# Recognizing a helix and a loop on an FlgD Ig-like domain-containing protein

The site on this FlgD Ig-like domain-containing protein, from the Cyanobacteriota/Melainabacteria group, posed a mixed chemical problem. A largely nonpolar helix, dotted with basic residues, lay beside a polar loop and strand. A binder had to cover the greasy surface while accommodating the charges and backbone groups around it.

Target sequence: MRFLGQILYNRAMRKISWLLTIFLAVSVINYPNPVSPSTGQVVTFEYTADTTREAFLYIYDMSAKLFLKKSVALAGGTTSHTSWNGYSDYNQLVSNGLYLYQIISPGGQRLGRGKIWVINQ

Starting minibinder, 90 residues: NNLSPEEQKREKLKKKFRKLLNDLMDEFWDEMEEKKIIFGPKASPEDEKKSDKILERLLRKYVKRYGVDIEDFDNFLDELMKKYGIEFPQ

Backbone model:
Amino acid sequence: MRFLGQILYNRAMRKISWLLTIFLAVSVINYPNPVSPSTGQVVTFEYTADTTREAFLYIYDMSAKLFLKKSVALAGGTTSHTSWNGYSDYNQLVSNGLYLYQIISPGGQRLGRGKIWVINQ
Amino acid sequence: NNLSPEEQKREKLKKKFRKLLNDLMDEFWDEMEEKKIIFGPKASPEDEKKSDKILERLLRKYVKRYGVDIEDFDNFLDELMKKYGIEFPQ
């Protein structure tokens, strides 16, 4: 059982390694960081992908409360941009704090991620 | 939702596996970035050895944390890879 267990772990690791290779395709940065939406600043997301495909940008806080879900298009081999003005999907200006974002495939796998410090002035 | 009790359990388990995989991959990338280990075609053999060790440790950590059977998770990974059109060689 212990030997069979190691074989299963090795097999799972190979599959995860393939998935990691596939989902490495997105490099993303966000600026300005910190950002002050209250003074009109917007977050710019600059991202590059190896392949052209559909994806979604999610923004949430440390409690996993969702503030934005937005369709984005990944253009393979090209740098693309999208933005967030600091308002939730319910049109409320977000509070100061740390926000996380993810770029996620339609199948639910993470392609990219980052952090946003919101400091409203 | 017209799912039977058995289908509901299966969907709940798939959601757990997806969360496990996402948490594992998120921590993997954090550690790779922190240690400046290269992943992919430009990785050195040393980088590959380091990343393999990290991946195994994290897989064992999250399998234990989520209390899941490794064989069931391995089967879930097969299903996930098929969804992306990937056939994993035996």

All structures and effects on binding described here came from computer modelling, and none was measured. Below, target residues are labelled as such, and all others belong to the binder.

## Along the target helix

The first variant, R18N with L59A, was disfavored by the calculation. In the starting design, R18 in helix 1 hydrogen-bonded to the backbone of target G107, and L59 in helix 2 lay against target Y9 and I16. Alanine may have left a gap there, but the variant could not be placed reliably, so the cause remained uncertain.

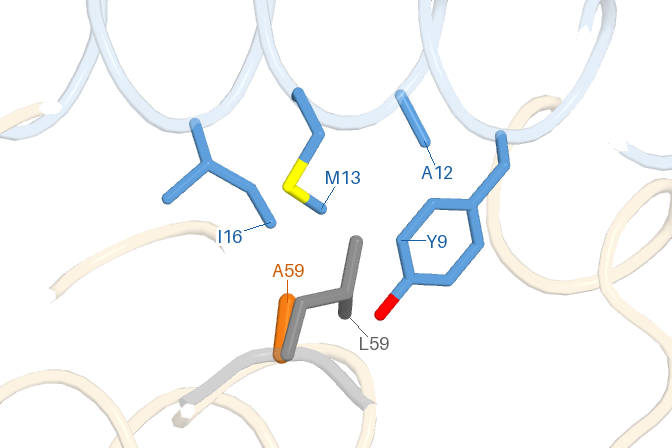
L59A beside target Y9, A12, M13 and I16, with the old side chain gray, the new one orange and target residues blue. In every panel, a dashed line is a polar contact in that particular model; a bond that most other predictions lack is treated as absent in the text.

Pairing L55V with D74N left predicted binding about the same, and the starting design was retained. Valine preserved leucine's contacts with target M13 and I16. In helix 3, asparagine gave up salt bridges to target R11 and K15 but hydrogen-bonded to target K15 and the backbone of target L8 and A12, perhaps an even trade.

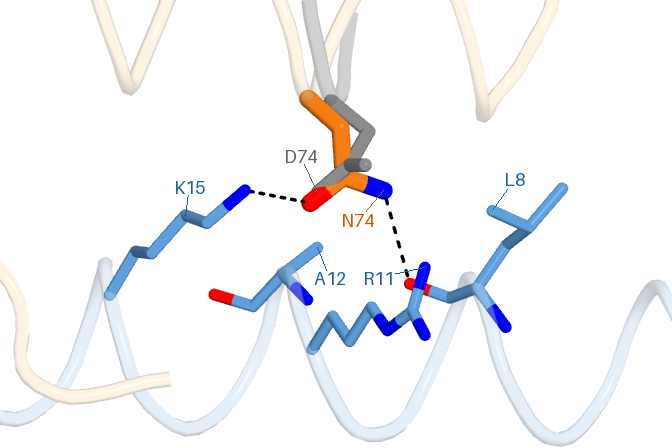
D74N with target L8, R11, A12 and K15.

With R18N and E56M, the design was expected to be a stronger binder, and it became the running best. N18 hydrogen-bonded to target Q109 in place of target G107. In helix 2, M56 lost glutamate's hydrogen bond to target Q6 but lay against target Y9, N10 and M13. A flexible nonpolar chain plausibly suited that patch, although either substitution could have supplied the gain.

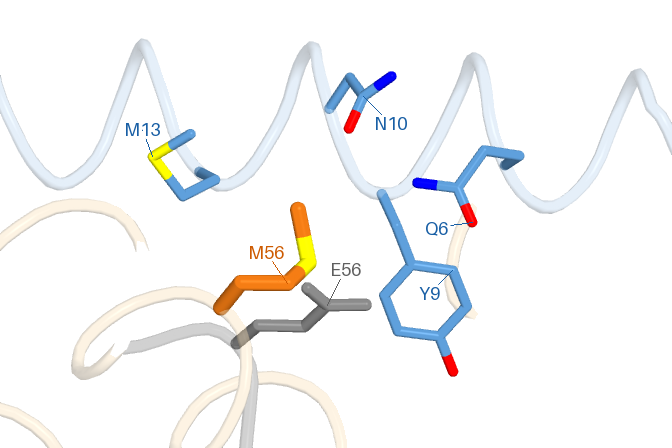
E56M with target Q6, Y9, N10 and M13.

## The charged margins

The calculation was essentially indifferent to D26E with R60V, and neither was kept. D26 in helix 1 had formed salt bridges with target R110 and R113, whereas the longer glutamate held only the first. V60 still touched target Y9 but could not hydrogen-bond to target Q6.

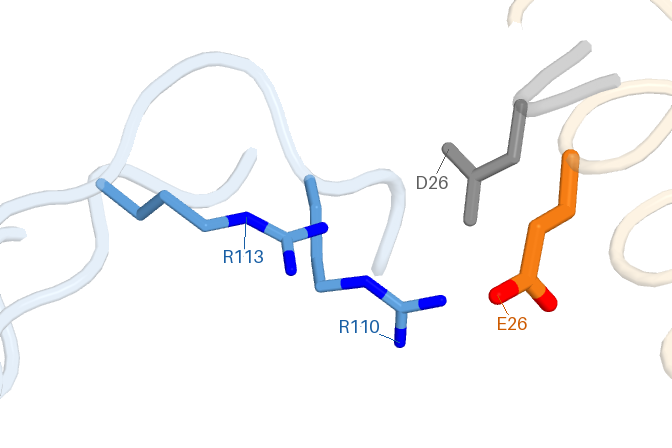
D26E with target R110 and R113.

M25V with D52I made little difference to expected binding and was set aside. At position 25, valine kept target L20 but lost target F23. Isoleucine at 52 stayed against target M13 without aspartate's salt bridge to target R14. New contacts elsewhere, including F73 against target I16, may have compensated.

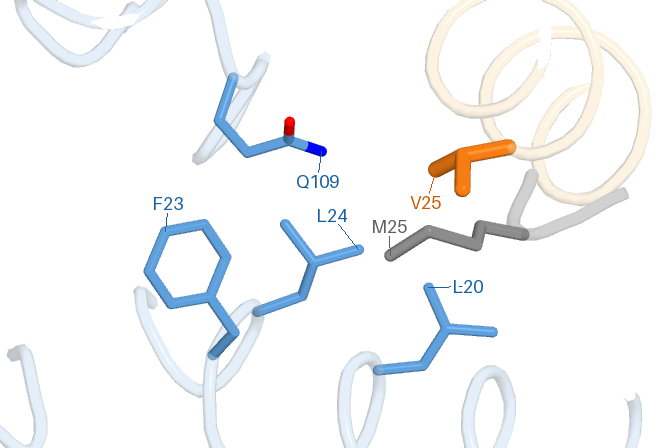
M25V with target L20, F23, L24 and Q109.

D30E and I70H together were expected to give a weaker binder. Either acid at position 30 only grazed target R113. In helix 3, I70 had covered target L8 and Y9, while histidine reached only the tyrosine, suggesting that a polar ring fitted this patch less well. D52 also lost its contacts with target M13 and R14.

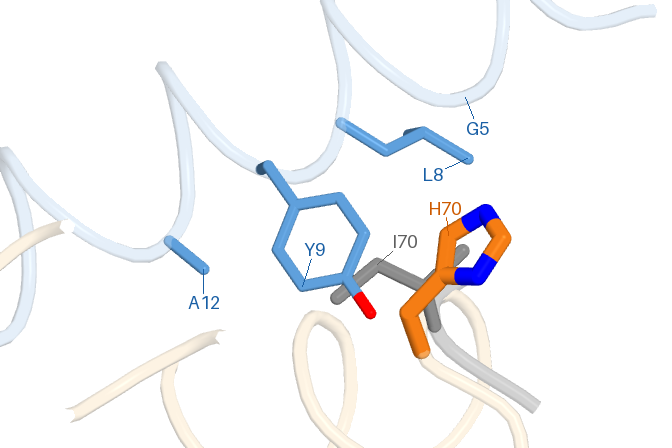
I70H with target G5, L8, Y9 and A12.

## Around the nonpolar face

The variant combining W29K, P41K, M81A and F88I was favored by the calculation, and all four substitutions were carried forward. I88, in the binder's tail, settled against target K15 and W18, where phenylalanine had made no lasting contact. M81 had covered those residues and target L19, so its shortening may have made room. K29 kept target L24 but released target L20, and K41 had no steady partner. D23 also gained a salt bridge to target R110. No single change could be credited.

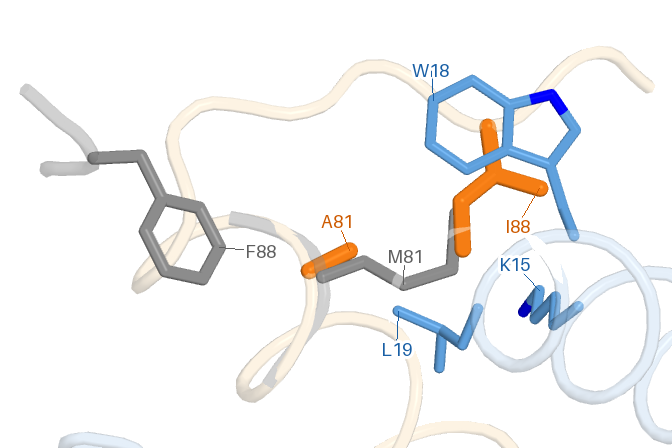
F88I and M81A with target K15, W18 and L19, the old binder overlaid on the new pose.

Next came R60P with K83E, which was expected to bind more strongly and replaced the running best. Proline touched target Y9 as arginine had, and position 83 remained at the fringe of target G107. L80 gained target F23, while a few other contacts disappeared. The contacts did not explain the gain, particularly as proline usually strains a helix.

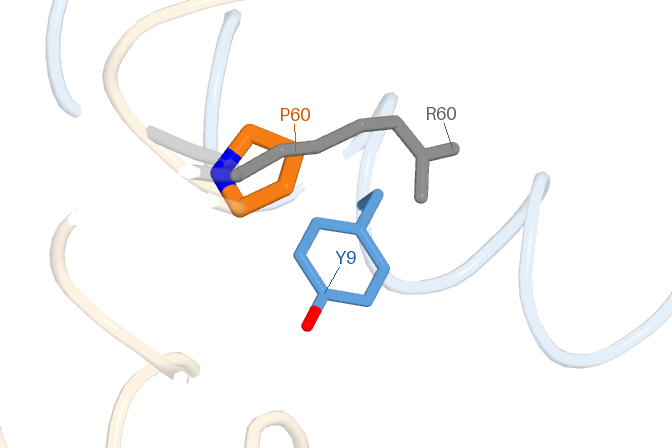
R60P with target Y9.

F17L with M25V was favored by the calculation, and both were adopted. Neither residue at position 17 engaged the target steadily, and this time V25 retained both target L20 and F23. Nearby, L21 reached target F23, K29 bonded to the backbone of target L111, and N18 switched its backbone partner from target G107 to G108. Smaller side chains may have let helix 1 settle differently, although M25V had brought no gain in its earlier setting.

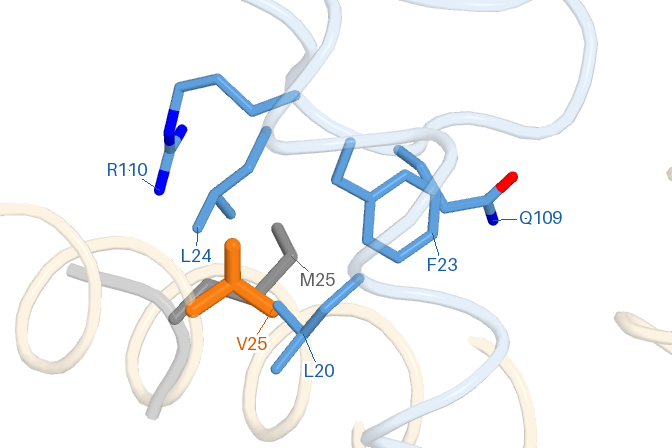
M25V with target L20, F23, L24, Q109 and R110.

## The target loop and its neighbors

N22D, D26E, K29M and Y84M were together strongly disfavored by the calculation. D22 formed a salt bridge with target R110 but lost asparagine's hydrogen bonds to the backbone of target G108 and R110. E26 traded its salt bridges for one to target K115. The methionines kept some packing but could not reproduce the bonds from K29 to the backbone of target F23 and L111, or from Y84 to target S105 and Q109. The binder shifted, suggesting that new charge pairs were a poor replacement for this network.

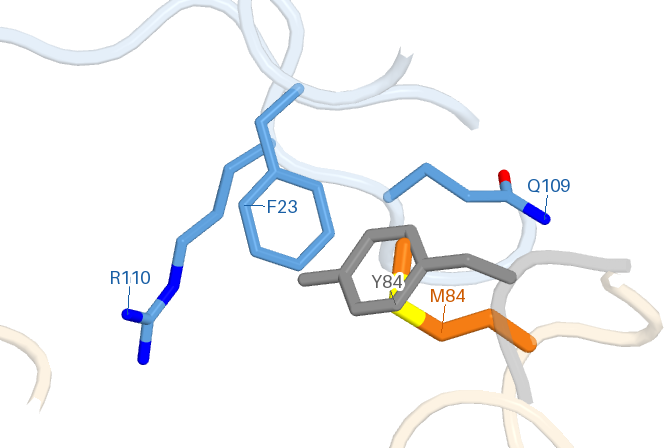
Y84M with target F23, Q109 and R110, the old binder overlaid on the new pose.

A variant carrying N22V, F39D, F73Y and I88A was expected to be a much weaker binder. It yielded no trustworthy complex, so any explanation rested on the old contacts. Valine lacked the amide with which N22 could engage the target loop, and aspartate put a charge where F39 had covered target L20, T21 and L24. Tyrosine added a hydroxyl near target I16, and alanine offered less surface to target K15 and W18.

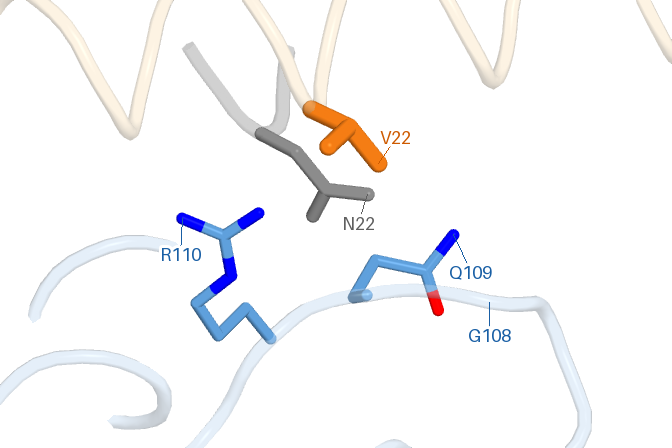
N22V with target G108, Q109 and R110.

For K29T with F39N, the prediction was a far weaker binder. Both new side chains merely brushed target L24. Threonine was presumably too short to reach the backbone of target F23 and L111, while asparagine, in the loop after helix 1, lacked phenylalanine's broad nonpolar face. V25 also lost target F23.

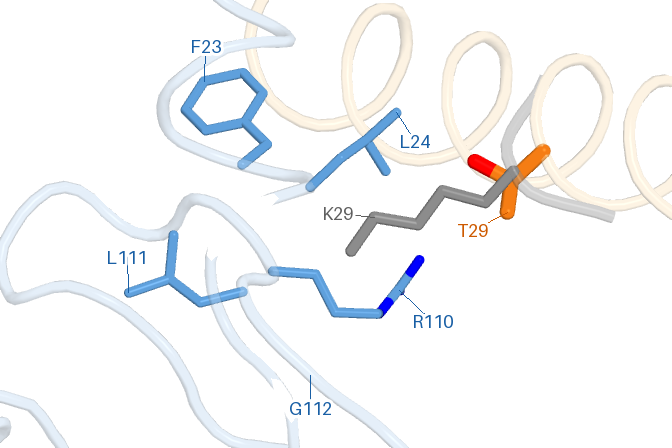
K29T with target F23, L24, R110, L111 and G112.

L24V with D26I was heavily disfavored, and the calculation found no dependable placement. L24 had rested on target I16, and D26 had paired with target R110 and R113. Removing the charge was one possible cause, since glutamate had once been tolerated there. Two β-branched residues may also have destabilized helix 1.

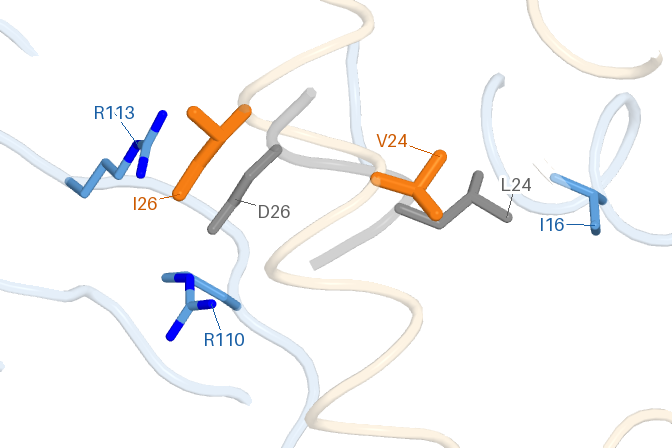
D26I and L24V with target I16, R110 and R113, the variant overlaid on the earlier design's pose.

Combining N18R, A81M, E87P and I88P gave a design expected to bind more weakly. Arginine bonded to the backbone of target G107 instead of target G108 and Q109. M81 recovered target K15, W18 and L19, but P88 scarcely reached that patch, and position 87 still had no stable contact. K29 lost its bond to target L111. The restored methionine packing apparently did not offset these losses.

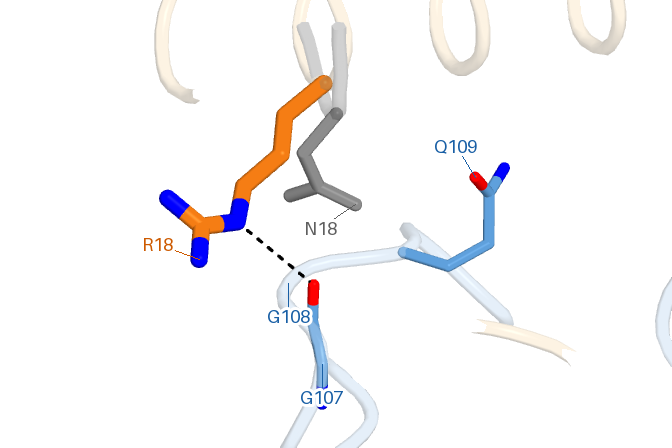
N18R with target G107, G108 and Q109.

N18R with K29W, a return to two starting residues, was sharply disfavored by the calculation. R18 again turned to target G107. Tryptophan lay against target L20 without either of lysine's backbone bonds, and both L21 and V25 lost target F23. Added bulk may have disturbed the seating of helix 1, though the two effects were not separated.

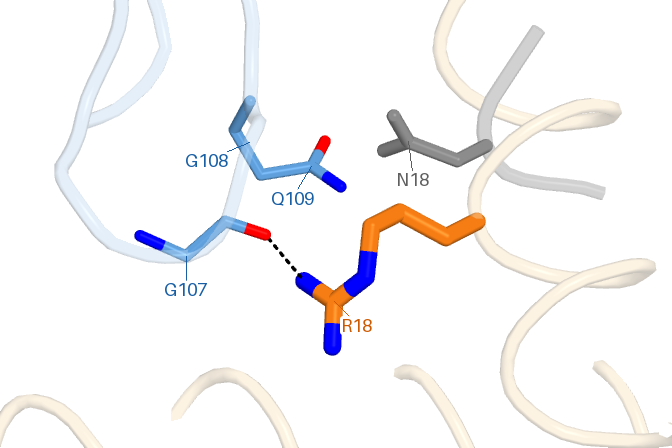
N18R beside target G107, G108 and Q109.

With L21M and N22H, a much weaker binder was expected. Methionine preserved the contact with target F23, but histidine only leaned on target Q109, without bonding to the backbone of target G108 or R110. N18 lost its hydrogen bonds too, and D23 its salt bridge. This pattern suggested, without isolating the cause, that the loop accommodated a small amide better than a ring.

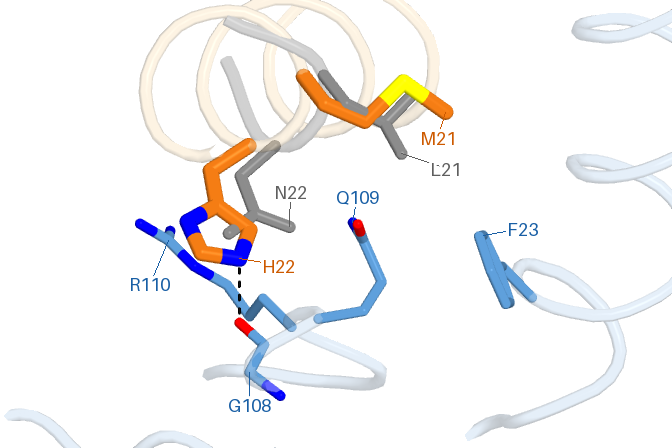
N22H and L21M with target F23, G108, Q109 and R110.

## The whole interface

The best design overall carried F17L, R18N, M25V, W29K, P41K, E56M, R60P, M81A, K83E and F88I. It was expected to be a far stronger binder than the start, and its interface was modelled with confidence.

Final sequence: NNLSPEEQKREKLKKKLNKLLNDLVDEFKDEMEEKKIIFGKKASPEDEKKSDKILMRLLPKYVKRYGVDIEDFDNFLDELAKEYGIEIPQ

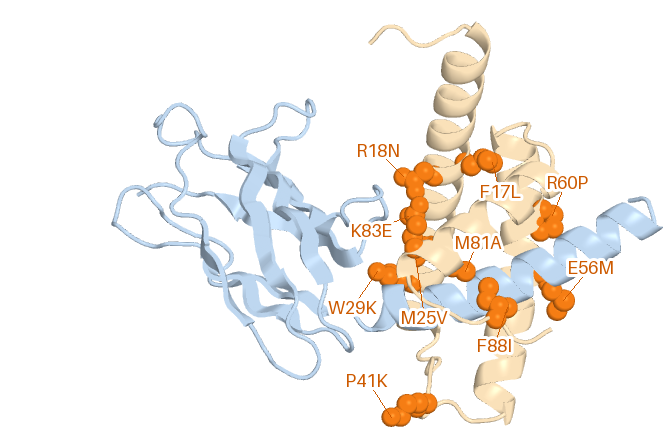
The final complex, with the target pale blue, the binder pale orange and side chains that differ from the start as orange spheres.

The predictions favored nonpolar cover along the target helix: M56, L59 and I70 near its beginning, L24 and L77 at target I16, I88 at target W18, and V25, F28 and F39 around target L20. At the target loop and strand, they favored hydrogen bonds from small amides at 18 and 22, lysine at 29 and tyrosine at 84, with an acid at 26 facing the target arginines. D74 and D78 paired with target K15, although a variant with a neutral amide at 74 was tolerated.

Disfavored designs had shortened the side chains at 59 or 88, made 39 or 70 polar, removed the charge at 26, or replaced N18, N22 or K29. Because substitutions always came in groups, each positional preference remained an inference. Most consistently, the predictions favored keeping the hydrogen bonds to the target backbone together with the nonpolar packing beside them.